The target was an anti-sigma factor antagonist from Bacillales, or possibly one domain of it: MADINQIDDIVVVTLAGELDNLQANRIRSTISSSIFTGKVRGIIWDLSRLGFMDSAGIGLILGRMRDLAPYNGETFIINPSPTMEKIFNFSGLGSNIRHGSVESVIGEIGGVLYEK

The starting binder was a 92-residue minibinder: MTKEEARRKVKNDSKEVLEDYVEYAETPAAKRKLEKANGGKDLDDPENRKEVLIEFLTLALRLKYEERGEDVSDEEIRELAEEIVEKYLKNQ

Structure prediction before any mutation:
């Protein structure tokens, strides 16, 4: 299950439950369409309620980072599991991982994105 | 599910994530971040690129096995990652 909200130029994606290949493909299309408008400054992935994430979810996030690269968009990850955090650290996202209450962390990330 | 059946399903499920990672890693911004995350390795070197792919896939396969509740050694996961990456690069 995924909830995709865009607030101004920030897209917030909330993942919950299990994420399979079919759901990942649907999310991919929606988020890529938003990125290609050229108006997305950042994507926040809220993993707080994700029971587990298979390899399709990892690819989903990495692919959207690739889509964002021409637009200098930033990617942030909220509350990944320990295993997922290792993967994201290895992928160069360590400084963009946040832990804590989702509302507070989203506000913090908004401050970072608008200061740039 | 048998150990062999789990291995086959994990192997099949890993192909798309490897492809997505390769596409990410080819961007200039990702290359810089990956080199920093990997001790400054020069990713223009094909052997360093191969090692980065193997390490990524090892981590991704570990996650897949945990999701299935399967008990598998780090050595077996690493060997599977090496097999998948080497086959992928031969087909490029």
């Amino acid at each position: 299950m995924a909830d995709i909200n865009q607030i101004d130029d920030i897209v917030v994606v909330t993942l919950a439950g299990e994420l399979d290949n079919l759901q990942a493909n649907r999310i991919r299309s929606t988020i890529s369409s938003s990125i290609f408008t050229g108006k997305v400054r950042g994507i926040i992935w809220d993993l707080s309620r994700l029971g587990f994430m298979d390899s399709a979810g990892i690819g989903l996030i990495l692919g959207r980072m690739r889509d964002l690269a021409p637009y200098n968009g930033e990617t942030f990850i909220i509350n990944p599991s320990p295993t997922m955090e290792k993967i994201f650290n290895f992928s160069g996202l360590g400084s963009n991982i946040r832990h804590g209450s989702v509302e507070s962390v989203i506000g913090e990330i908004g401050g970072v994105l608008y200061e740039k | 599910m048998t150990k062999e059946e789990a291995r086959r399903k994990v192997k099949n499920d890993s192909k798309e994530v490897l492809e997505d990672y390769v596409e990410y890693a080819e961007t200039p911004a990702a290359k810089r971040k990956l080199e920093k995350a990997n001790g400054g390795k020069d990713l223009d070197d094909p052997e360093n690129r191969k090692e980065v792919l193997i390490e990524f896939l090892t981590l991704a396969l570990r996650l897949k096995y945990e999701e299935r509740g399967e008990d598998v050694s780090d050595e077996e996961i690493r060997e599977l990652a090496e097999e998948i990456v080497e086959k992928y690069l031969k087909n490029q």

The site was largely helical. It offered the target's hydrophobic Ile58, Leu62, Met65, Ile87 and Phe90, along with charged Arg66 and loops bearing Phe52, Asp54 and Gly92. All structures and binding effects described here were predicted by computation, and none was measured.

Each candidate changed binder residues in the incumbent, the best design up to that point, and was compared with it.

## Candidate 1: position 37

Introduced into the starting design, Ala37Trp produced a predicted loss in binding. Ala37, in the binder's second helix, had only grazed the target's Asn89, Phe90 and Gly92. The variant could not be placed reliably, so crowding by the bulky indole remained a conjecture.

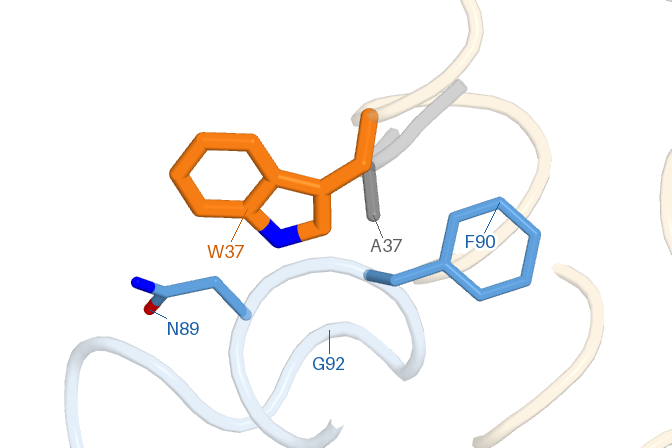
Ala37Trp near the target's Asn89, Phe90 and Gly92, with the old side chain gray, the new one orange and target residues blue. Only one of the repeated predictions is pictured each time, with dashes for its possible hydrogen bonds; some don't hold up in repeat predictions, and the text doesn't count them.

## Candidate 2: position 56

Phe56Arg was predicted to be strongly affinity-reducing. From the third helix, Phe56 had rested against the target's Ile58, Leu62, Ile87 and Phe90. No dependable complex emerged with arginine, whose charge probably suited this oily patch poorly.

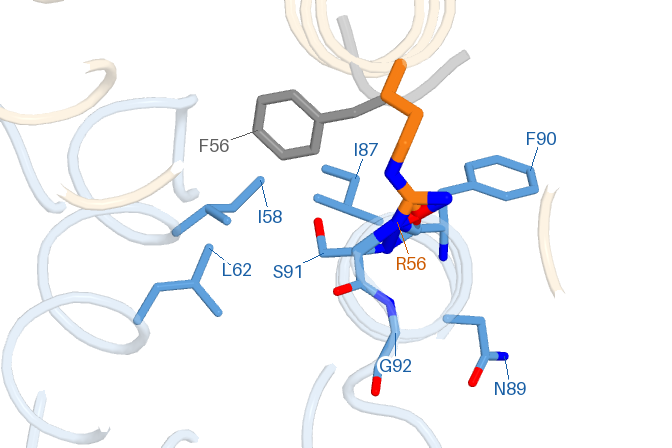
Phe56Arg among the target's Ile58, Leu62, Ile87 and Phe90.

## Candidate 3: position 33

With Lys33Arg, predicted binding held steady. In the second helix, lysine had hardly reached the target's Gly92. Arginine lay against it and formed a salt bridge with the target's Glu74, but the extra contacts brought no evident benefit, and Lys33 stayed.

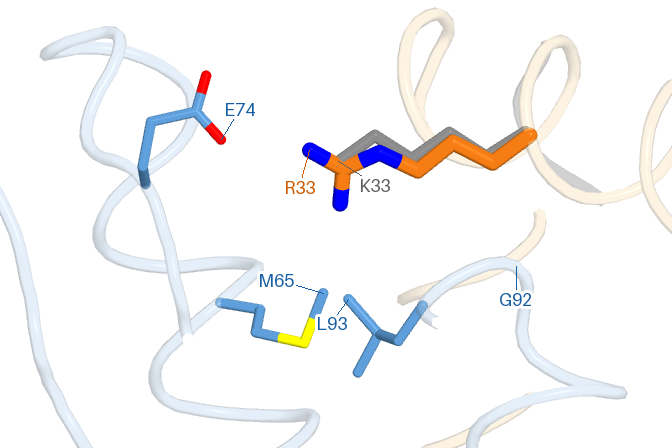
Lys33Arg with the target's Glu74 and Gly92.

## Candidate 4: position 23

The computed effect of Glu23Asn on binding was neutral. This first-helix residue still leaned on the target's Arg66, although its backbone hydrogen bond to that arginine disappeared. The negative charge seemed dispensable, but the incumbent stood.

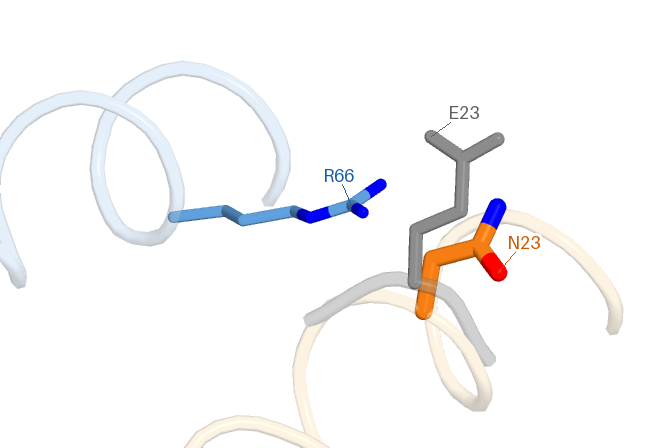
Glu23Asn beside the target's Arg66.

## Candidate 5: position 67

For the Glu67Ser variant, predicted binding grew stronger. Glu67, in the third helix, had hydrogen-bonded to the backbone of the target's Asp54, but also brought two negative charges close together. Serine gave up both interactions and kept contact with the target's Phe52, while binder Leu63 gained the target's Met84. Relief of repulsion plausibly outweighed the lost bond, and this became the incumbent.

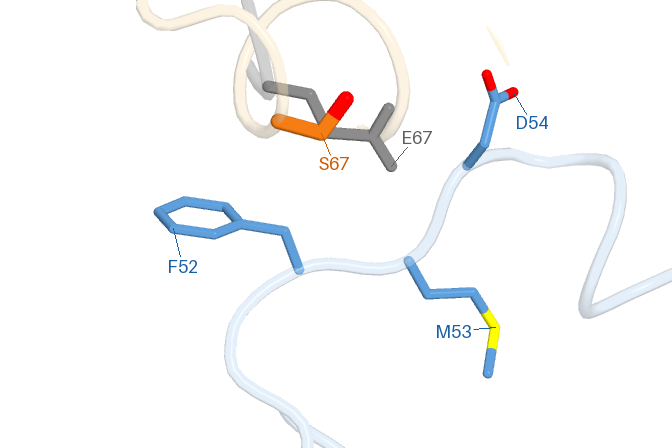
Glu67Ser by the target's Phe52, Met53 and Asp54.

## Candidate 6: position 34

Introduced into the incumbent, Leu34Ile produced a predicted gain in binding and was carried forward. Both isomers packed from the second helix against the target's Ser91, so the contacts did not explain the gain.

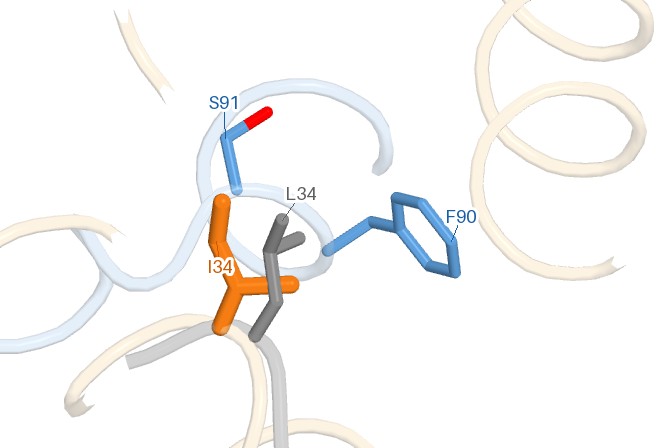
Leu34Ile near the target's Phe90 and Ser91.

## Candidate 7: position 33

On this newer background, Lys33Arg was predicted to be affinity-neutral and was not kept. Either long, positive side chain lay against the target's Gly92, and the earlier salt bridge did not recur.

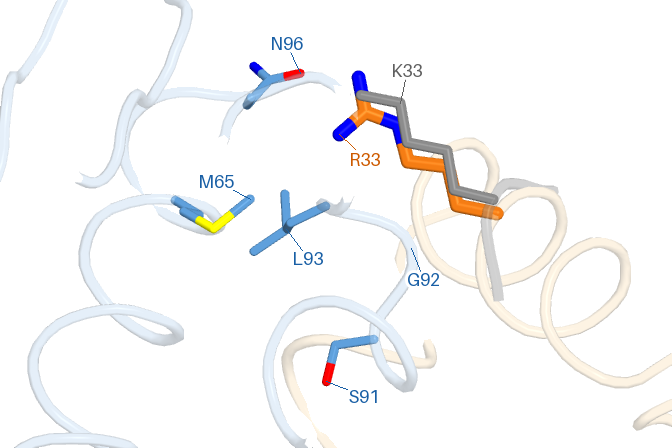
Lys33Arg near the target's Gly92 and Asn96.

## Candidate 8: position 24

With Tyr24Phe, modelled binding was essentially unchanged, and Tyr24 remained. Removing the hydroxyl cost this first-helix residue a hydrogen bond to the backbone of the target's Ser91, but the ring still covered the target's Leu62 and Met65. The packing apparently mattered more than the bond.

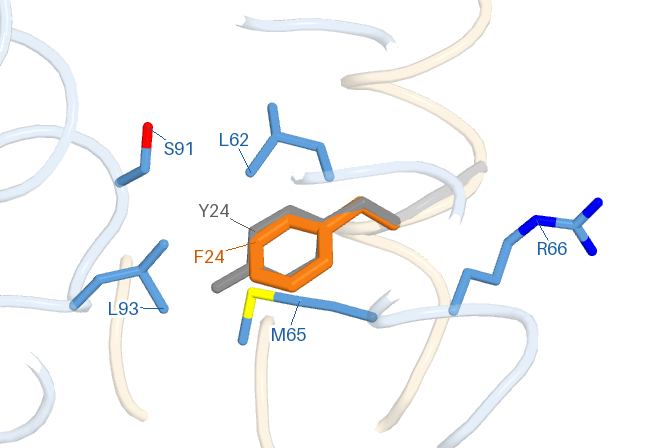
Tyr24Phe with the target's Leu62, Met65 and Ser91.

## Candidate 9: positions 21, 23 and 33

The predicted effect of Tyr21Phe/Glu23Asn/Lys33Arg was an improvement, and all three changes entered the incumbent. In the first helix, Phe21 kept tyrosine's contact with the target's Leu62 and added its Phe90 and Ser91, with binder Tyr24 also settling against that serine. Asn23 still touched the target's Arg66 but lacked the salt bridge glutamate had made in this incumbent, while Arg33 stayed on the target's Gly92.

The latter two changes had been neutral singly, which hinted at the less polar ring at 21, although it was never tested alone.

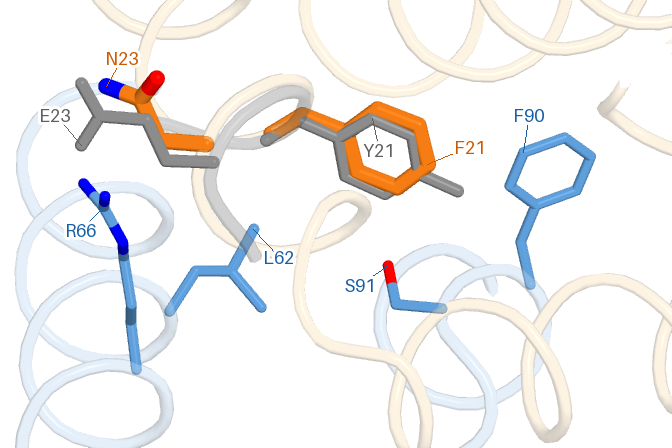
Tyr21Phe and Glu23Asn with the target's Leu62, Arg66, Phe90 and Ser91.

## Candidate 10: positions 17, 33 and 56

For Val17Phe/Arg33Thr/Phe56Thr, predicted binding shrank sharply, and no trustworthy arrangement was found. The changes enlarged a first-helix valine that had fitted against the target's Ser55 and Ile58, shortened the residue on its Gly92, and removed the ring from its hydrophobic patch. Any of these could have contributed.

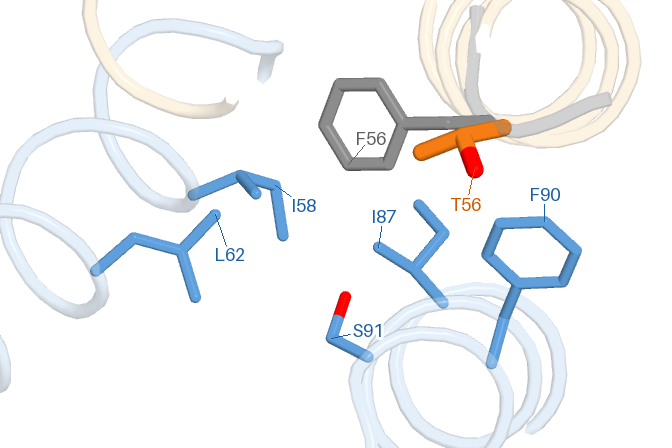
Phe56Thr, laid onto the earlier design's pose, among the target's Ile58, Leu62, Ile87 and Phe90.

## Candidate 11: positions 24, 60 and 62

Introduced together, Tyr24Phe/Ala60Val/Arg62Glu produced a predicted gain in binding and made a new incumbent. Phe24 held the target's Leu62 and Met65 and exchanged its Ser91 for Leu93. In the third helix, Ala60 had just brushed the target's Ile87, whereas the larger valine packed against both that residue and the target's Ser55. Binder position 62 had no consistent target contact with either charge.

Binder Arg33 also gained hydrogen bonds to the target's Asn96 and Gly92 backbone. Fuller hydrophobic packing was a reasonable explanation, but no single change could be credited.

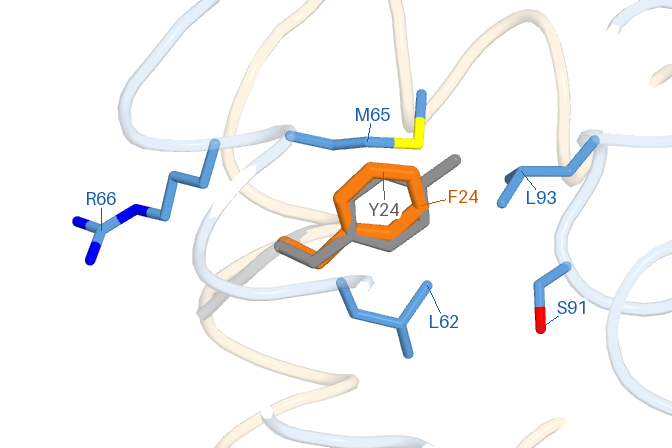
Tyr24Phe with the target's Leu62, Met65, Ser91 and Leu93.

## Candidate 12: positions 24, 37 and 55

Phe24Val/Ala37Leu/Glu55Gln was predicted to be affinity-reducing. The shorter Val24 retained the target's Leu62 and Met65 but fell short of its Leu93. Leu37 made as little contact as alanine had, and third-helix Gln55 stayed on the target's Phe90.

Binder Phe21 and Thr27 picked up packing, but three polar links to the target vanished: binder Glu26 to Arg66, Arg33 to Asn96, and Asn38 to the Phe90 backbone. These losses may have added to the cost of the missing ring.

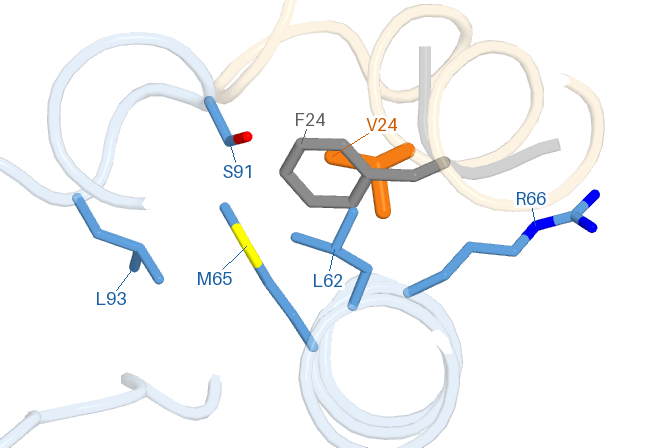
Phe24Val with the target's Leu62, Met65 and Leu93.

## Candidate 13: positions 23, 33 and 60

With Asn23Gly/Arg33Leu/Val60His, predicted binding weakened greatly. Glycine nearly lost touch with the target's Arg66. Leucine still lay on the target's Gly92 but could not supply arginine's hydrogen bonds. The bigger, more polar histidine replaced valine's packing with glancing contacts, and binder Phe56 lost the target's Ile58. The damage was probably shared.

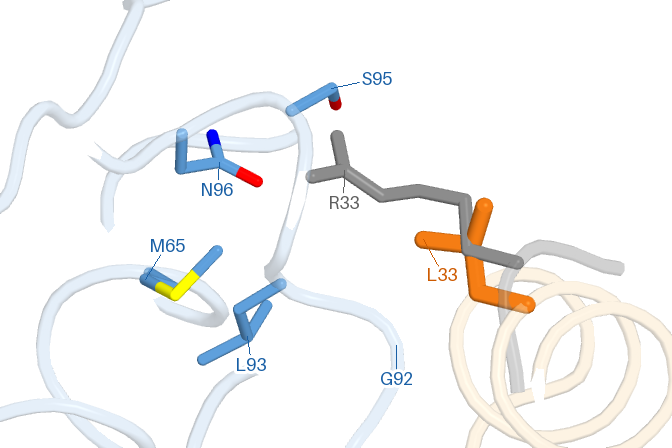
Arg33Leu near the target's Gly92 and Asn96.

## Candidate 14: positions 21, 26 and 63

The computed effect of Phe21Tyr/Glu26Pro/Leu63Phe on binding was a large reduction. Tyr21 lost the target's Leu62. Pro26 removed the salt bridge to the target's Arg66 and may have strained the first helix. Third-helix Phe63 added the target's Met53 and Ile58 to leucine's Thr83, Met84 and Ile87, yet binder Phe56 lost that same Ile58, and binder Arg33 and Asn38 each lost a hydrogen bond. More contact at one position did not ensure a better interface.

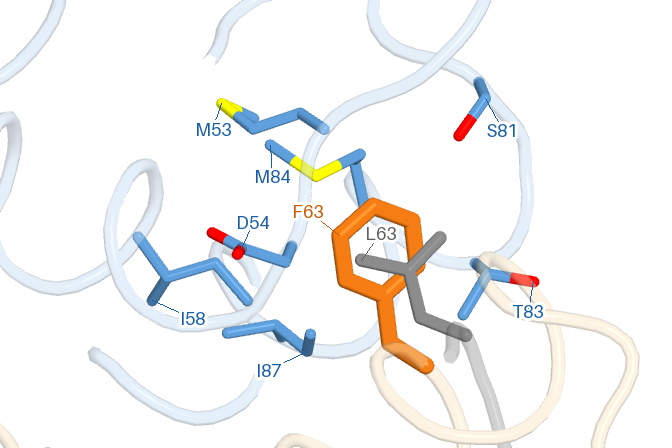
Leu63Phe among the target's Met53, Ile58, Thr83, Met84 and Ile87.

## Candidate 15: positions 21, 56 and 59

For Phe21Trp/Phe56Leu/Leu59Arg, expected binding strength fell steeply. Trp21 kept the target's Leu62 and hydrogen-bonded to its Ser91, but Leu56 only skimmed the patch that phenylalanine had filled. Third-helix Arg59 lost the target's Ile87 and placed a positive charge by its Lys86. Binder Glu26 lost its salt bridge, and Val60 its contact with the target's Ser55. Eroded central packing was a likely cause.

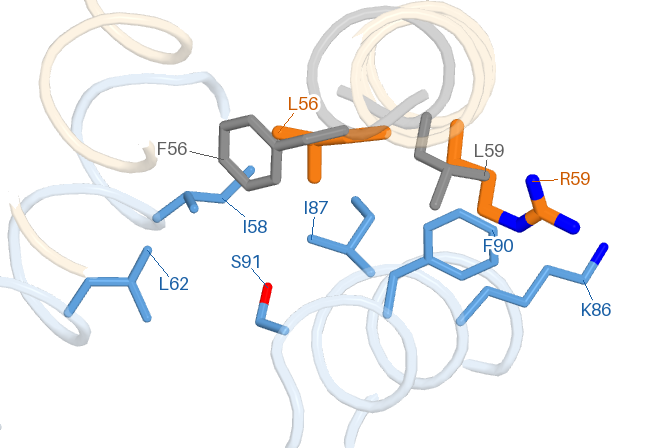
Leu59Arg and Phe56Leu near the target's Lys86, Ile87 and Phe90.

## Candidate 16: positions 23, 34 and 56

Introduced into the incumbent, Asn23Phe/Ile34Pro/Phe56Tyr produced a large predicted loss in binding, with no credible complex to inspect. Proline may have disrupted the second helix where isoleucine had met the target's Ser91, and tyrosine may have buried a hydroxyl in the hydrophobic patch. Neither effect could be separated from that of the ring replacing asparagine beside the target's Arg66.

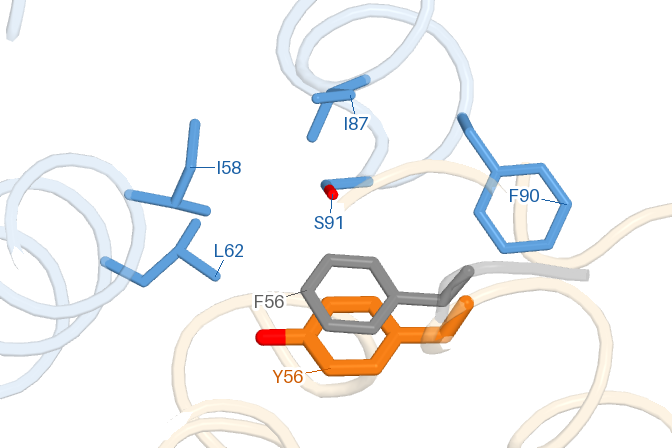
Phe56Tyr, laid onto the earlier design's pose, among the target's Ile58, Leu62, Ile87 and Phe90.

## Candidate 17: position 38

Asn38Gln was predicted to be affinity-neutral and was not adopted. From a binder loop, either amide packed against the target's Phe90 and hydrogen-bonded to its backbone, so the extra length appeared tolerable.

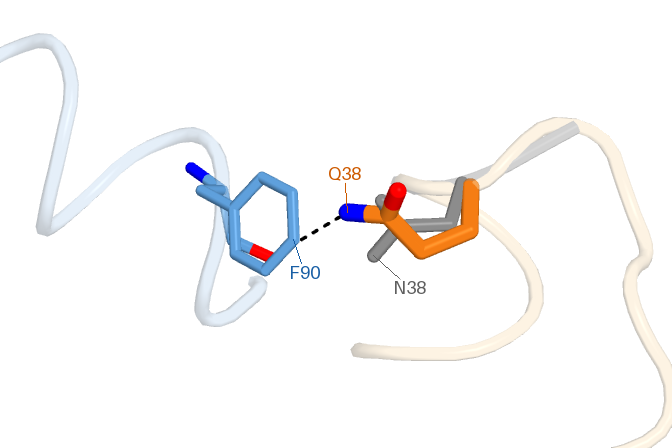
Asn38Gln beside the target's Phe90.

## Candidate 18: position 67

With Ser67Ala, predicted binding held steady, and serine stayed. Alanine preserved the contact with the target's Phe52, although binder Val60 lost the target's Ser55. This suggested that being small and uncharged mattered more here than having a hydroxyl.

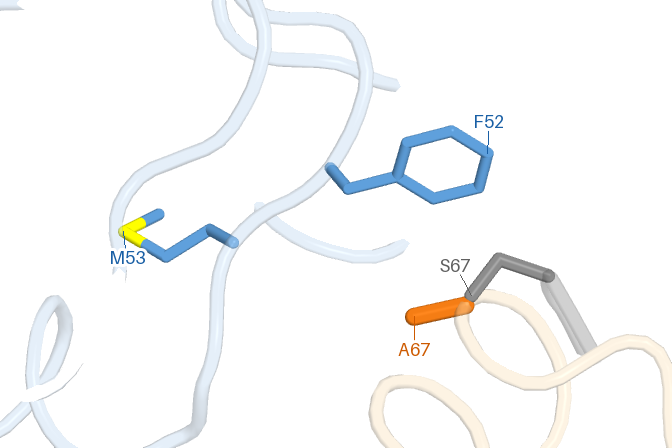
Ser67Ala by the target's Phe52 and Met53.

## What the predictions favored

Candidate 11 was the best overall and was predicted to bind far better than the start, with a confidently modelled interface. It carried Tyr21Phe/Glu23Asn/Tyr24Phe/Lys33Arg/Leu34Ile/Ala60Val/Arg62Glu/Glu67Ser: MTKEEARRKVKNDSKEVLEDFVNFAETPAAKRRIEKANGGKDLDDPENRKEVLIEFLTLVLELKYESRGEDVSDEEIRELAEEIVEKYLKNQ

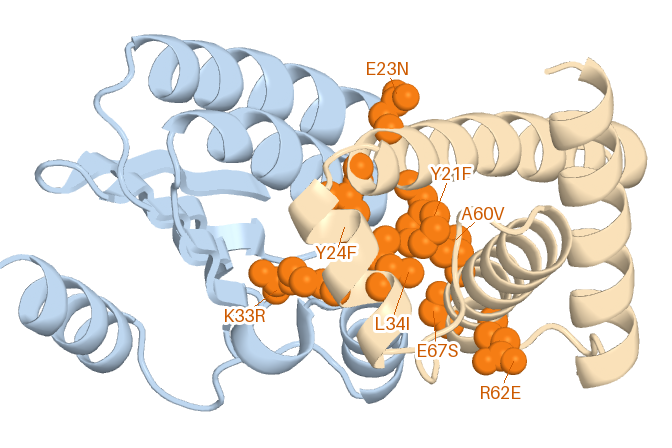
The final complex, with the target pale blue, the binder pale orange and side chains differing from the start as orange spheres.

The predictions favored a hydrophobic center built on binder Phe56, against the target's Ile58, Leu62, Ile87 and Phe90. Every candidate that replaced it fared far worse, though only arginine was tried alone. Around it, the preferred binder had rings at 21 and 24 over the target's Leu62, and aliphatic Val17, Leu59, Val60 and Leu63 along the target's Ser55, Ile58 and Ile87.

At the rim, the predictions favored binder Ile34 on the target's Ser91 and a small, uncharged residue at binder 67, near the target's Asp54. The best design also paired binder Glu26 with the target's Arg66, Arg33 with its Gly92 and Asn96, and an amide at 38 with its Phe90 backbone. The predictions argued against charge at binder 56, an acid at 67 and tryptophan at 37. Less certainly, because these came in combinations, they disfavored helical prolines, a small residue at 24, arginine at 59 and histidine at 60.